The surface this nanobody covers is a patch of beta strands and adjoining loops, rich in valine and isoleucine and dotted with lysines and glutamates. It belongs to a secretion system C-terminal sorting domain-containing protein from Bacteroidota. All structures and binding outcomes here are computed predictions, and none comes from an experiment.

Target sequence: MKLLYKIFLLAMLPLGFMVQDVKAQNVEQQRTLSTSDKKMIAYPIPANSAVYFKISVALRNEAKTVELVNVIGKTVAIQNINADGNDIVFGGLNQLPEGIYIGVMKNTEGKIIQTTKLMIQH

Starting nanobody: QVQLVETGGGLVQAGGSLRLSCATSGFISDNYKIGWYRQAPGKERELVASIILLDTIYYADSVKGRFTISRDNAKNTISLEMNSLKPDDTAVYYCNIKDLGPSRSDNWGQGTQVTVSS

Predicted complex (target, then binder):
């Protein structure tokens, strides 16, 4: 009857390791996907004559506009977020003073949902 | 809708320090642009420092390294710490809050005089 005890102990150990590994992988994948899906990125930095905003798919479904805001909080340009998925562009930046600007994304209610900092240099 | 009251101005010798405070009547939202402006006699009002949307900080070149803007949301207070003061810093200093969200409100304090003697 001692052989049955050894077979029983060996069978119990492998199941515990497989279950933990699957759970850990799923949680890590969900966290990584969630944090990477909600971004607005401005480029180039610094910008010269134009700046582009790359907007994640998750934000495009919620977003209405992107505003370009200067250091006194004045909106100097605004663009609607279009359905074609192309990056948002602000041209004609040569006419703006050099310095810090902020891209401000708003939803249909005018609520700020994302921001990104940029620098304009000529 | 936000009421702003500046305090802490006065007369100080060149090289001295002052700390300006701006009491707000309500919570300082993350959607705000917070600014300190100044206006010297015969000159236009100029931006001195700002905090934009929580964490973007700007300083005018004339005050970089000498002035520090901060906020304390628990006390509903905006501050400007001014060190190494110069006669050219003499002005009326104004606190400003601009809502960059839906309300788009733009609120100003009454100003506080700062005078720097040589």
């Amino acid at each position: 009857m001692k052989l049955l005890y050894k077979i029983f102990l060996l069978a119990m150990l492998p199941l515990g390791f497989m279950v933990q590994d699957v759970k850990a992988q799923n949680v890590e994948q969900q966290r990584t996907l969630s944090t990477s899906d909600k971004k607005m990125i401005a480029y180039p930095i610094p910008a010269n004559s134009a700046v582009y905003f790359k907007i994640s798919v998750a934000l495009r479904n919620e977003a209405k506009t992107v505003e370009l805001v200067n250091v006194i909080g004045k909106t100097v340009a605004i663009q609607n977020i279009n359905a074609d998925g192309n990056d948002i562009v602000f041209g004609g930046l040569n006419q703006l003073p050099e310095g810090i600007y902020i891209g401000v994304m708003k939803n249909t209610e005018g609520k700020i949902i994302q921001t990104t900092k940029l620098m304009i240099q000529h | 809708q936000v009421q702003l009251v500046e305090t802490g101005g006065g007369l100080v010798q060149a090289g001295g320090s002052l700390r300006l405070s701006c009491a707000t009547s309500g919570f300082i939202s993350d959607n705000y642009k917070i600014g300190w402006y100044r206006q010297a006699p015969g000159k236009e009002r100029e931006l001195v420092a700002s905090i934009i949307l929580l964490d973007t900080i700007y300083y005018a070149d004339s005050v970089k390294g000498r002035f520090t803007i901060s906020r304390d949301n628990a006390k509903n207070t905006i501050s400007l710490e001014m060190n190494s003061l110069k006669p050219d810093d003499t002005a009326v200093y104004y606190c400003n809050i601009k809502d960059l969200g839906p309300s788009r409100s733009d609120n100003w304090g009454q100003g506080t005089q700062v005078t720097v003697s040589s």

Numbering runs sequentially along each chain and follows no antibody scheme. At the start, the binder's CDR2 lies against target Val71 and Ile102, its CDR1 reaches target Ile72, Gly73 and Ile112, and its CDR3 runs from target Gly73 to Lys111. Each design is made from the best design so far and compared with it, and replacements carry forward only when they improve on it.

Design 1 makes T56S and Y58N in CDR2, and predicted affinity falls sharply. Binder Thr56 rests against target Ile102 and Lys117, and binder Tyr58 against target Val71, but the variant has no reliable placement. Both replacements remove carbon surface, which probably leaves this hydrophobic patch poorly covered.

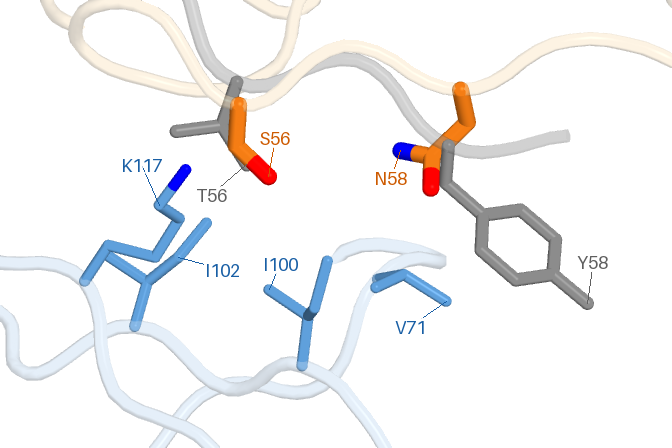
T56S and Y58N near target Val71, Ile100, Ile102 and Lys117, with old side chains gray, new ones orange and target residues blue. In every panel, a dashed line is a polar contact in that particular model; the text goes by what most predictions agree on, which may be fewer bonds.

Design 2, with L53F, K98R and R104Y, is far less likely to bind, by the model. Beforehand, binder Leu53 touches target Ile102, binder Lys98 hydrogen-bonds to the backbone of target Gly73, and binder Arg104 sits near the similarly charged target Lys106. Removing that repulsion might help, but the combination yields no dependable complex, so the cause stays open.

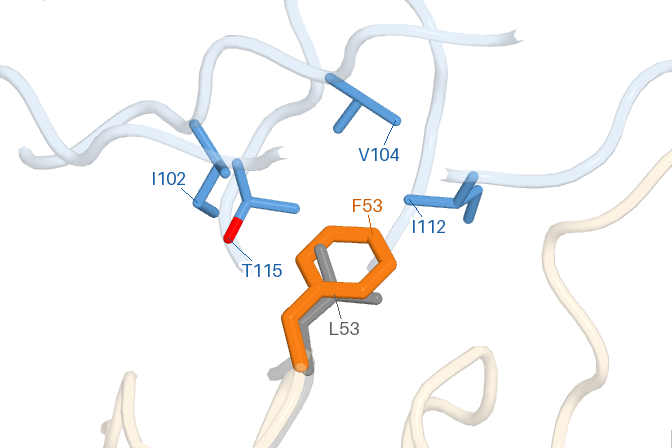
L53F beside target Ile102, Val104, Ile112 and Thr115.

Design 3 combines S50L, I52F and G101Y and underperforms badly in silico. Binder position 50 trades a hydrogen bond to the backbone of target Val71 for contact with target Ile72. The new Phe52 reaches target Val69 and Gly73 as well as Val71 and Ile102, while binder Tyr101 meets target Lys111. The nanobody shifts, bringing its Leu54 onto the target but losing contacts through its Asn31, Lys33 and Leu47. The added bulk may be pushing it out of its original seat.

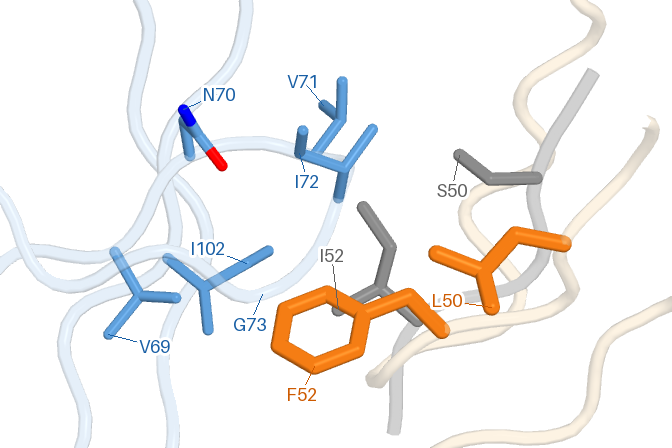
I52F and S50L with target Val69, Asn70, Val71, Ile72, Gly73 and Ile102.

Design 4 carries N31D and I52L and is predicted to bind more tightly, becoming the best design so far. Binder Asp31 touches target Ile112 just as asparagine does, and binder Leu52 keeps target Ile102 but leaves Val71. Elsewhere, binder Lys33 gains a hydrogen bond to the backbone of target Ile72, and binder Leu54 settles on target Thr115 and Thr116. Some contacts lapse, including the hydrogen bond from binder Ser50. Leucine's different branching may let CDR2 sit better, though neither replacement is tested alone.

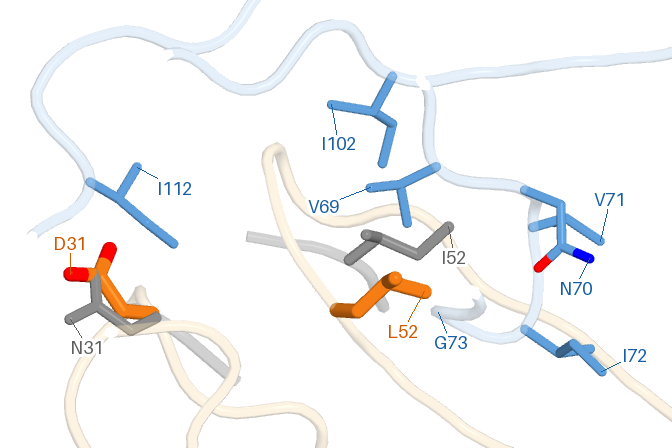
I52L and N31D with target Val69 through Gly73, Ile102 and Ile112.

Design 5 introduces L53V and L54F, a pair computed to be strongly unfavorable. Binder Leu53 covers target Ile102 and Thr115, while binder Leu54 lies along target Thr115 to Lys117, its backbone hydrogen-bonded to that lysine. With a shorter side chain at one position and a bulkier one at the next, the model cannot place the nanobody with confidence.

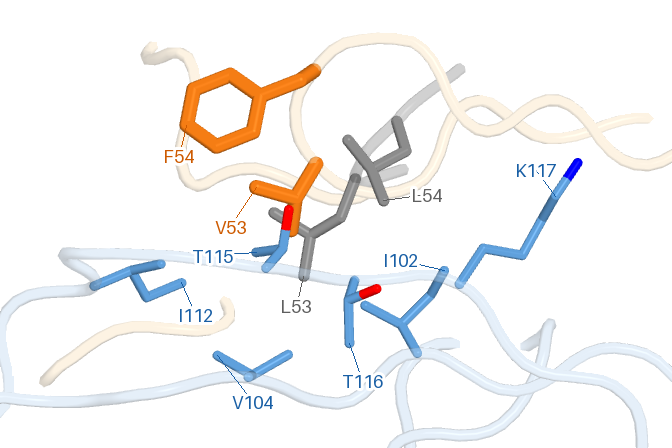
L53V and L54F near target Ile102, Val104, Ile112 and Thr115 through Lys117.

Design 6 pairs L53V with L54D, and predicted affinity again drops steeply. An aspartate could in principle pair with target Lys117, but no trustworthy arrangement replaces the leucine contacts. The valine shared with design 5 is a suspect, although both replacements at binder position 54 could also be harmful.

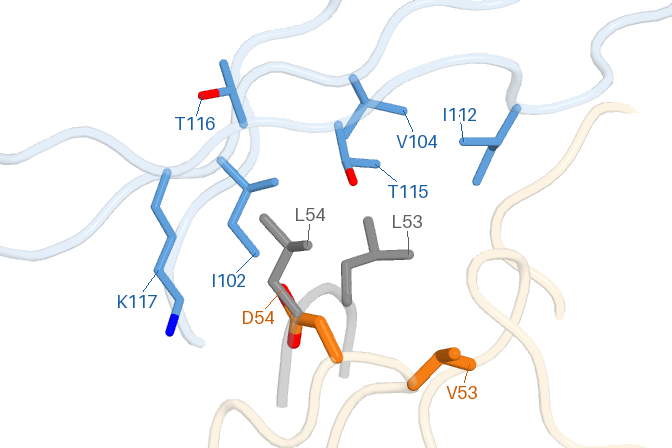
L53V and L54D, laid onto the earlier design's pose, with target Ile102, Val104, Ile112 and Thr115 through Lys117.

Design 7 makes K33A, S50G and L54G and outperforms design 4 in silico, so all three carry forward. Binder Ala33 gives up the lysine's hold on target Ile72 and only grazes Gly73. Neither glycine makes a lasting contact, so the packing of binder Leu54 is gone. In exchange, binder Tyr37 reaches target Ile72 as binder Tyr58 leaves it, and binder Leu47 and Leu52 meet target Val71. Smaller side chains plausibly let this hydrophobic target loop nestle against the framework.

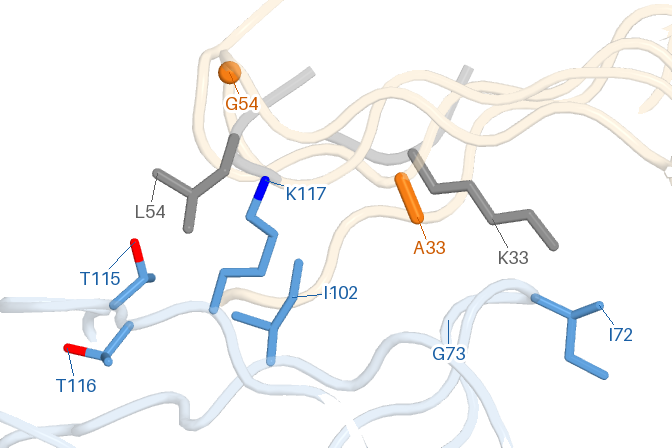
L54G and K33A with target Ile72, Gly73, Ile102 and Thr115 through Lys117.

Design 8, with A33S and L53S, is predicted to bind much more weakly. Binder Ser33 merely brushes the target loop, and binder Ser53 hydrogen-bonds to target Thr115 but loses leucine's contact with target Ile102. Binder Arg104 gains a hydrogen bond to target Thr75, while binder Lys98 lets go of target Ile72. The new polar contacts apparently cannot repay the lost packing and backbone bond.

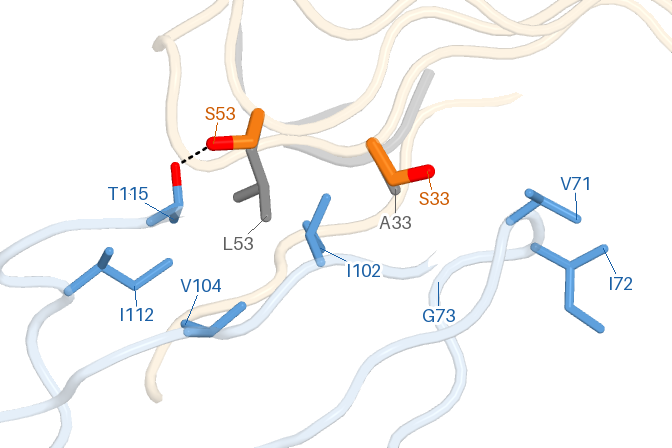
L53S and A33S with target Val71 through Gly73, Ile102, Val104, Ile112 and Thr115.

Design 9 brings L52V and R104T, and predicted affinity falls. Binder Val52 still touches target Val71 and Ile102, but binder Leu53 slips off target Thr115. Binder Thr104 removes the positive charge near target Lys106 and finds no stable partner. Valine may fill the space less well than leucine, or the arginine may be useful despite its charge.

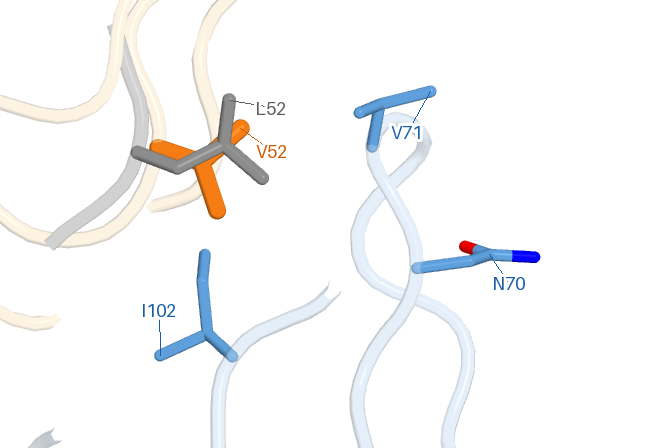
L52V beside target Asn70, Val71 and Ile102.

Design 10 combines L53Y, Y58L and R104D and is computed to be highly unfavorable. Aspartate looks complementary to target Lys106, but the other replacements alter side chains that cover target Ile102, Thr115 and Val71. No credible complex emerges to show which change matters.

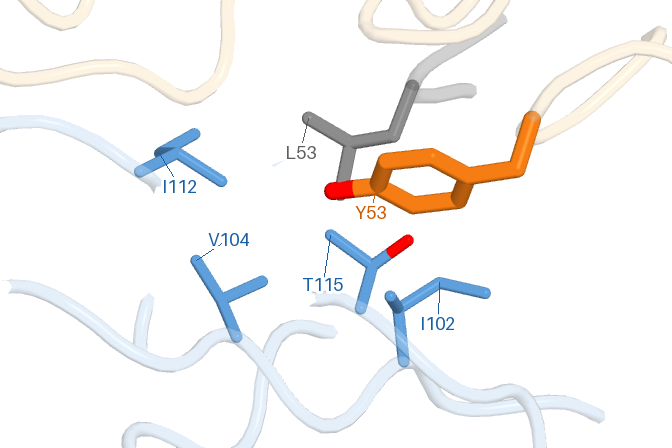
L53Y near target Ile102, Val104, Ile112 and Thr115.

Design 11 makes G50S and L53P, and predicted affinity rises, so this is now the best design so far. The restored binder Ser50 hydrogen-bonds to the backbone of target Val71, where glycine offers no steady contact. Binder Pro53 keeps target Ile102 while giving up Thr115. Proline may also stiffen the CDR2 turn, but its share of the gain cannot be separated from the serine's.

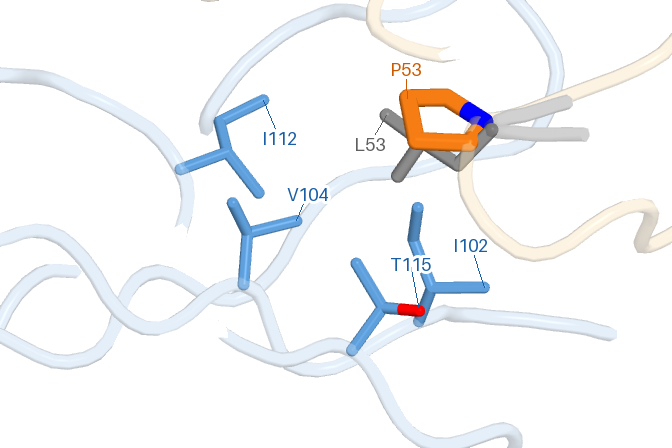
L53P near target Ile102, Val104, Ile112 and Thr115.

Design 12, carrying S50A and L52V, underperforms by a wide margin in silico. Binder Ala50 lacks the hydroxyl that bonds to target Val71, while binder Val52 retains leucine's partners, target Val71 and Ile102. The missing bond probably compounds a poorer fit by valine, since design 7 manages without that bond when leucine is present.

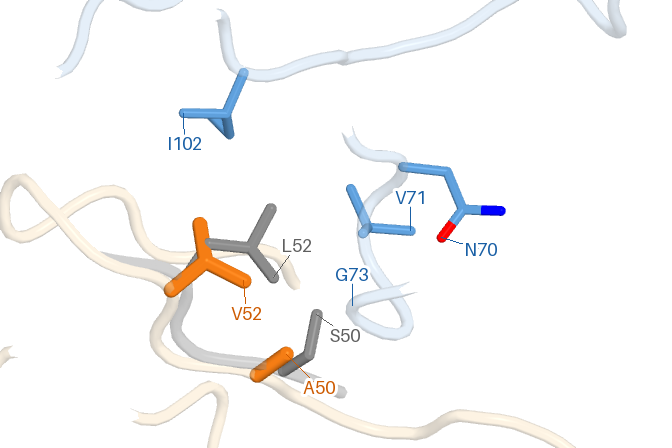
L52V and S50A with target Asn70, Val71, Gly73 and Ile102.

Design 13 introduces T56M and K98E and, by the model, is much less likely to bind. Binder Thr56 lies against target Ile102 and Lys117, and binder Lys98 donates a hydrogen bond to the backbone of target Ile72. The variant's position is uncertain. Glutamate cannot donate that bond, a plausible cause, though the longer methionine may contribute.

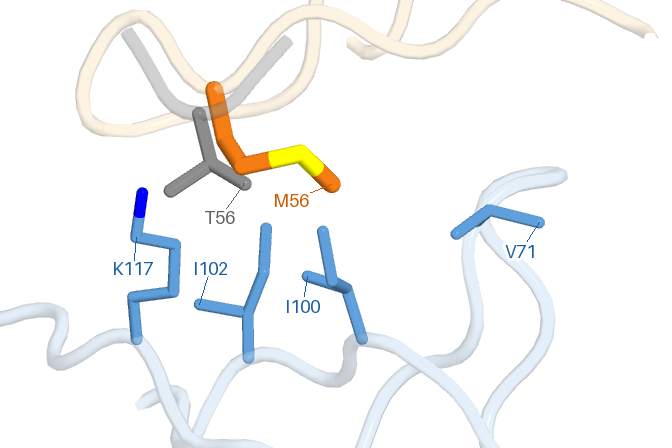
T56M beside target Val71, Ile100, Ile102 and Lys117.

Design 14 makes L52N and P53Y, and predicted binding is far weaker. The binder's leucine and proline together cover target Val71 and Ile102, and without them no convincing placement is found. A polar amide probably suits that greasy surface poorly, and tyrosine may crowd the turn.

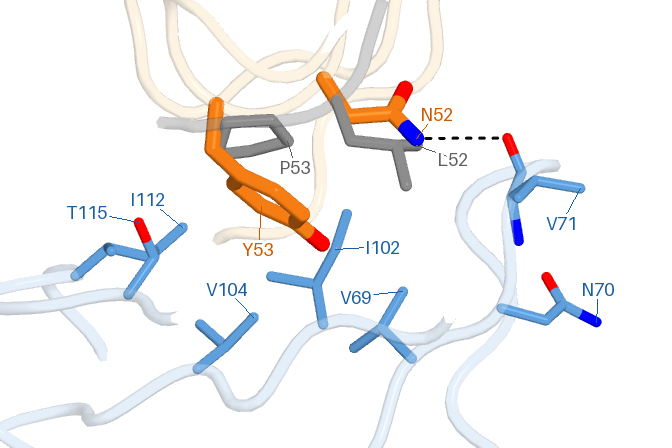
P53Y and L52N with target Val69 through Val71, Ile102, Val104, Ile112 and Thr115.

Design 15 pairs L52R with Y58F and is computed to be very unfavorable. Both original side chains touch target Val71, and the variant cannot be positioned reliably. Burying a charge between target Val71 and Ile102 seems a likelier problem than losing the tyrosine hydroxyl, but the two are not separated.

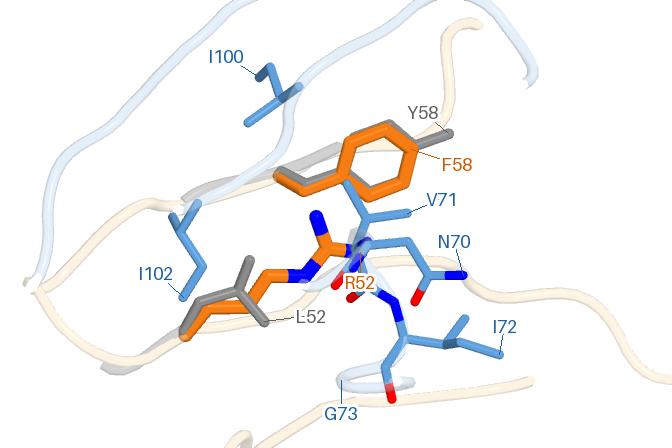
L52R and Y58F, laid onto the earlier design's pose, with target Asn70 through Gly73, Ile100 and Ile102.

Design 16 carries D31N and T56V, and predicted affinity is essentially unchanged, so neither is kept. Binder Asn31 still meets target Ile112, and binder Val56 still meets target Ile102 and Lys117. Valine closely matches threonine in shape, which suggests that neither the hydroxyl at 56 nor the charge at 31 is essential.

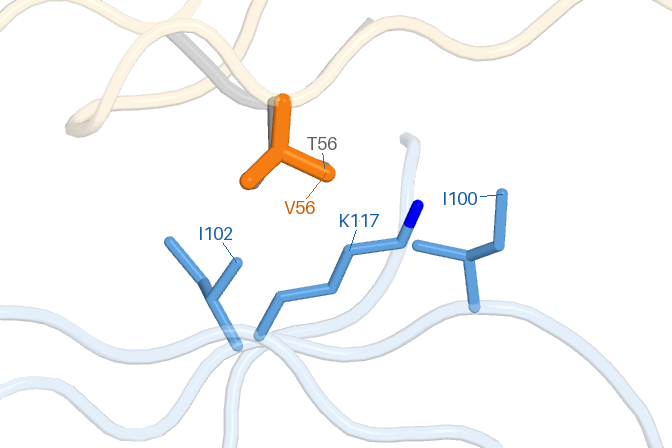
T56V beside target Ile100, Ile102 and Lys117.

Design 17, with D31N, L52I and P53L, is predicted to bind more weakly. These restored starting residues keep the contacts with target Ile112, Val71 and Ile102, and binder Leu53 even regains target Thr115. The contacts therefore do not explain the decline, although design 16 points toward positions 52 and 53 rather than 31.

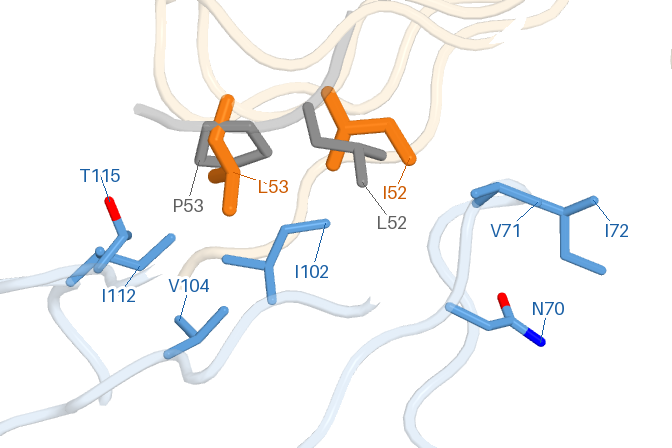
L52I and P53L with target Asn70 through Ile72, Ile102, Val104, Ile112 and Thr115.

Design 18 makes T56I and R104K and underperforms in silico. Binder Ile56 keeps threonine's contacts with target Ile102 and Lys117. In the best design so far, binder Arg104 forms a salt bridge with target Glu67, which lysine loses while staying close to target Lys106. That may leave repulsion without compensation, though isoleucine's extra bulk could also count.

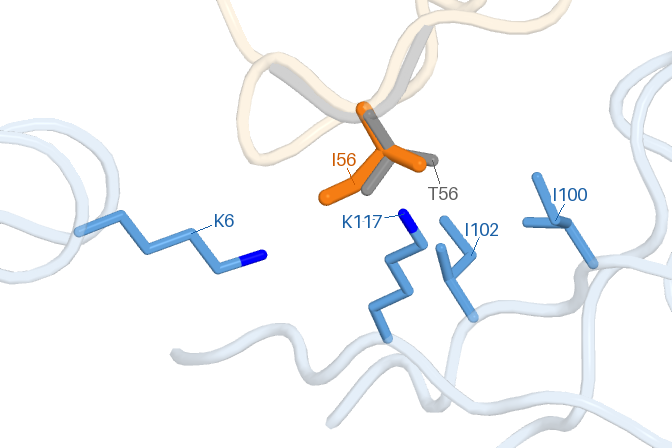
T56I, with the old binder laid onto the new pose, near target Lys6, Ile100, Ile102 and Lys117.

The best overall is design 11, which differs from the start by N31D, K33A, I52L, L53P and L54G. It is predicted to bind far more tightly than the starting nanobody, and its interface is modelled with confidence.

Final sequence: QVQLVETGGGLVQAGGSLRLSCATSGFISDDYAIGWYRQAPGKERELVASILPGDTIYYADSVKGRFTISRDNAKNTISLEMNSLKPDDTAVYYCNIKDLGPSRSDNWGQGTQVTVSS

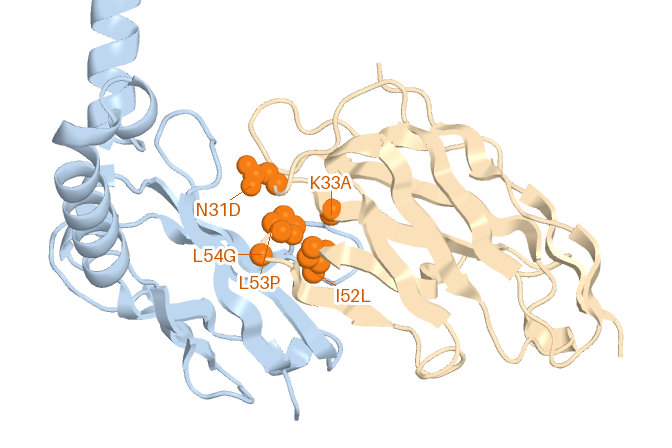
The whole final complex, with the target pale blue, the binder pale orange and side chains that differ from the start as orange spheres.

The predictions favor a binder that covers target Val71, Ile72 and Ile102 with snug, mostly nonpolar side chains. On the binder, that means leucine at 52, proline at 53, threonine or valine at 56 and tyrosine at 58, backed by framework Tyr37 and Leu47. Small residues at 33 and 54 appear to leave room for this fit. The favored polar contacts run from binder Ser50 and Lys98 to the backbone of target Val71 and Ile72, from the backbone of binder Leu100 to target Lys106, and from binder Arg104 to target Glu67.

Because the replacements come in groups, these single-position preferences remain inferences. With that caution, the predictions argue against polar, charged, aromatic or beta-branched residues at binder position 52, against aromatics, valine or serine at 53, and against reversing the charge at 98. They also discourage adding bulk or hydrogen bonds at the expense of the existing hydrophobic fit.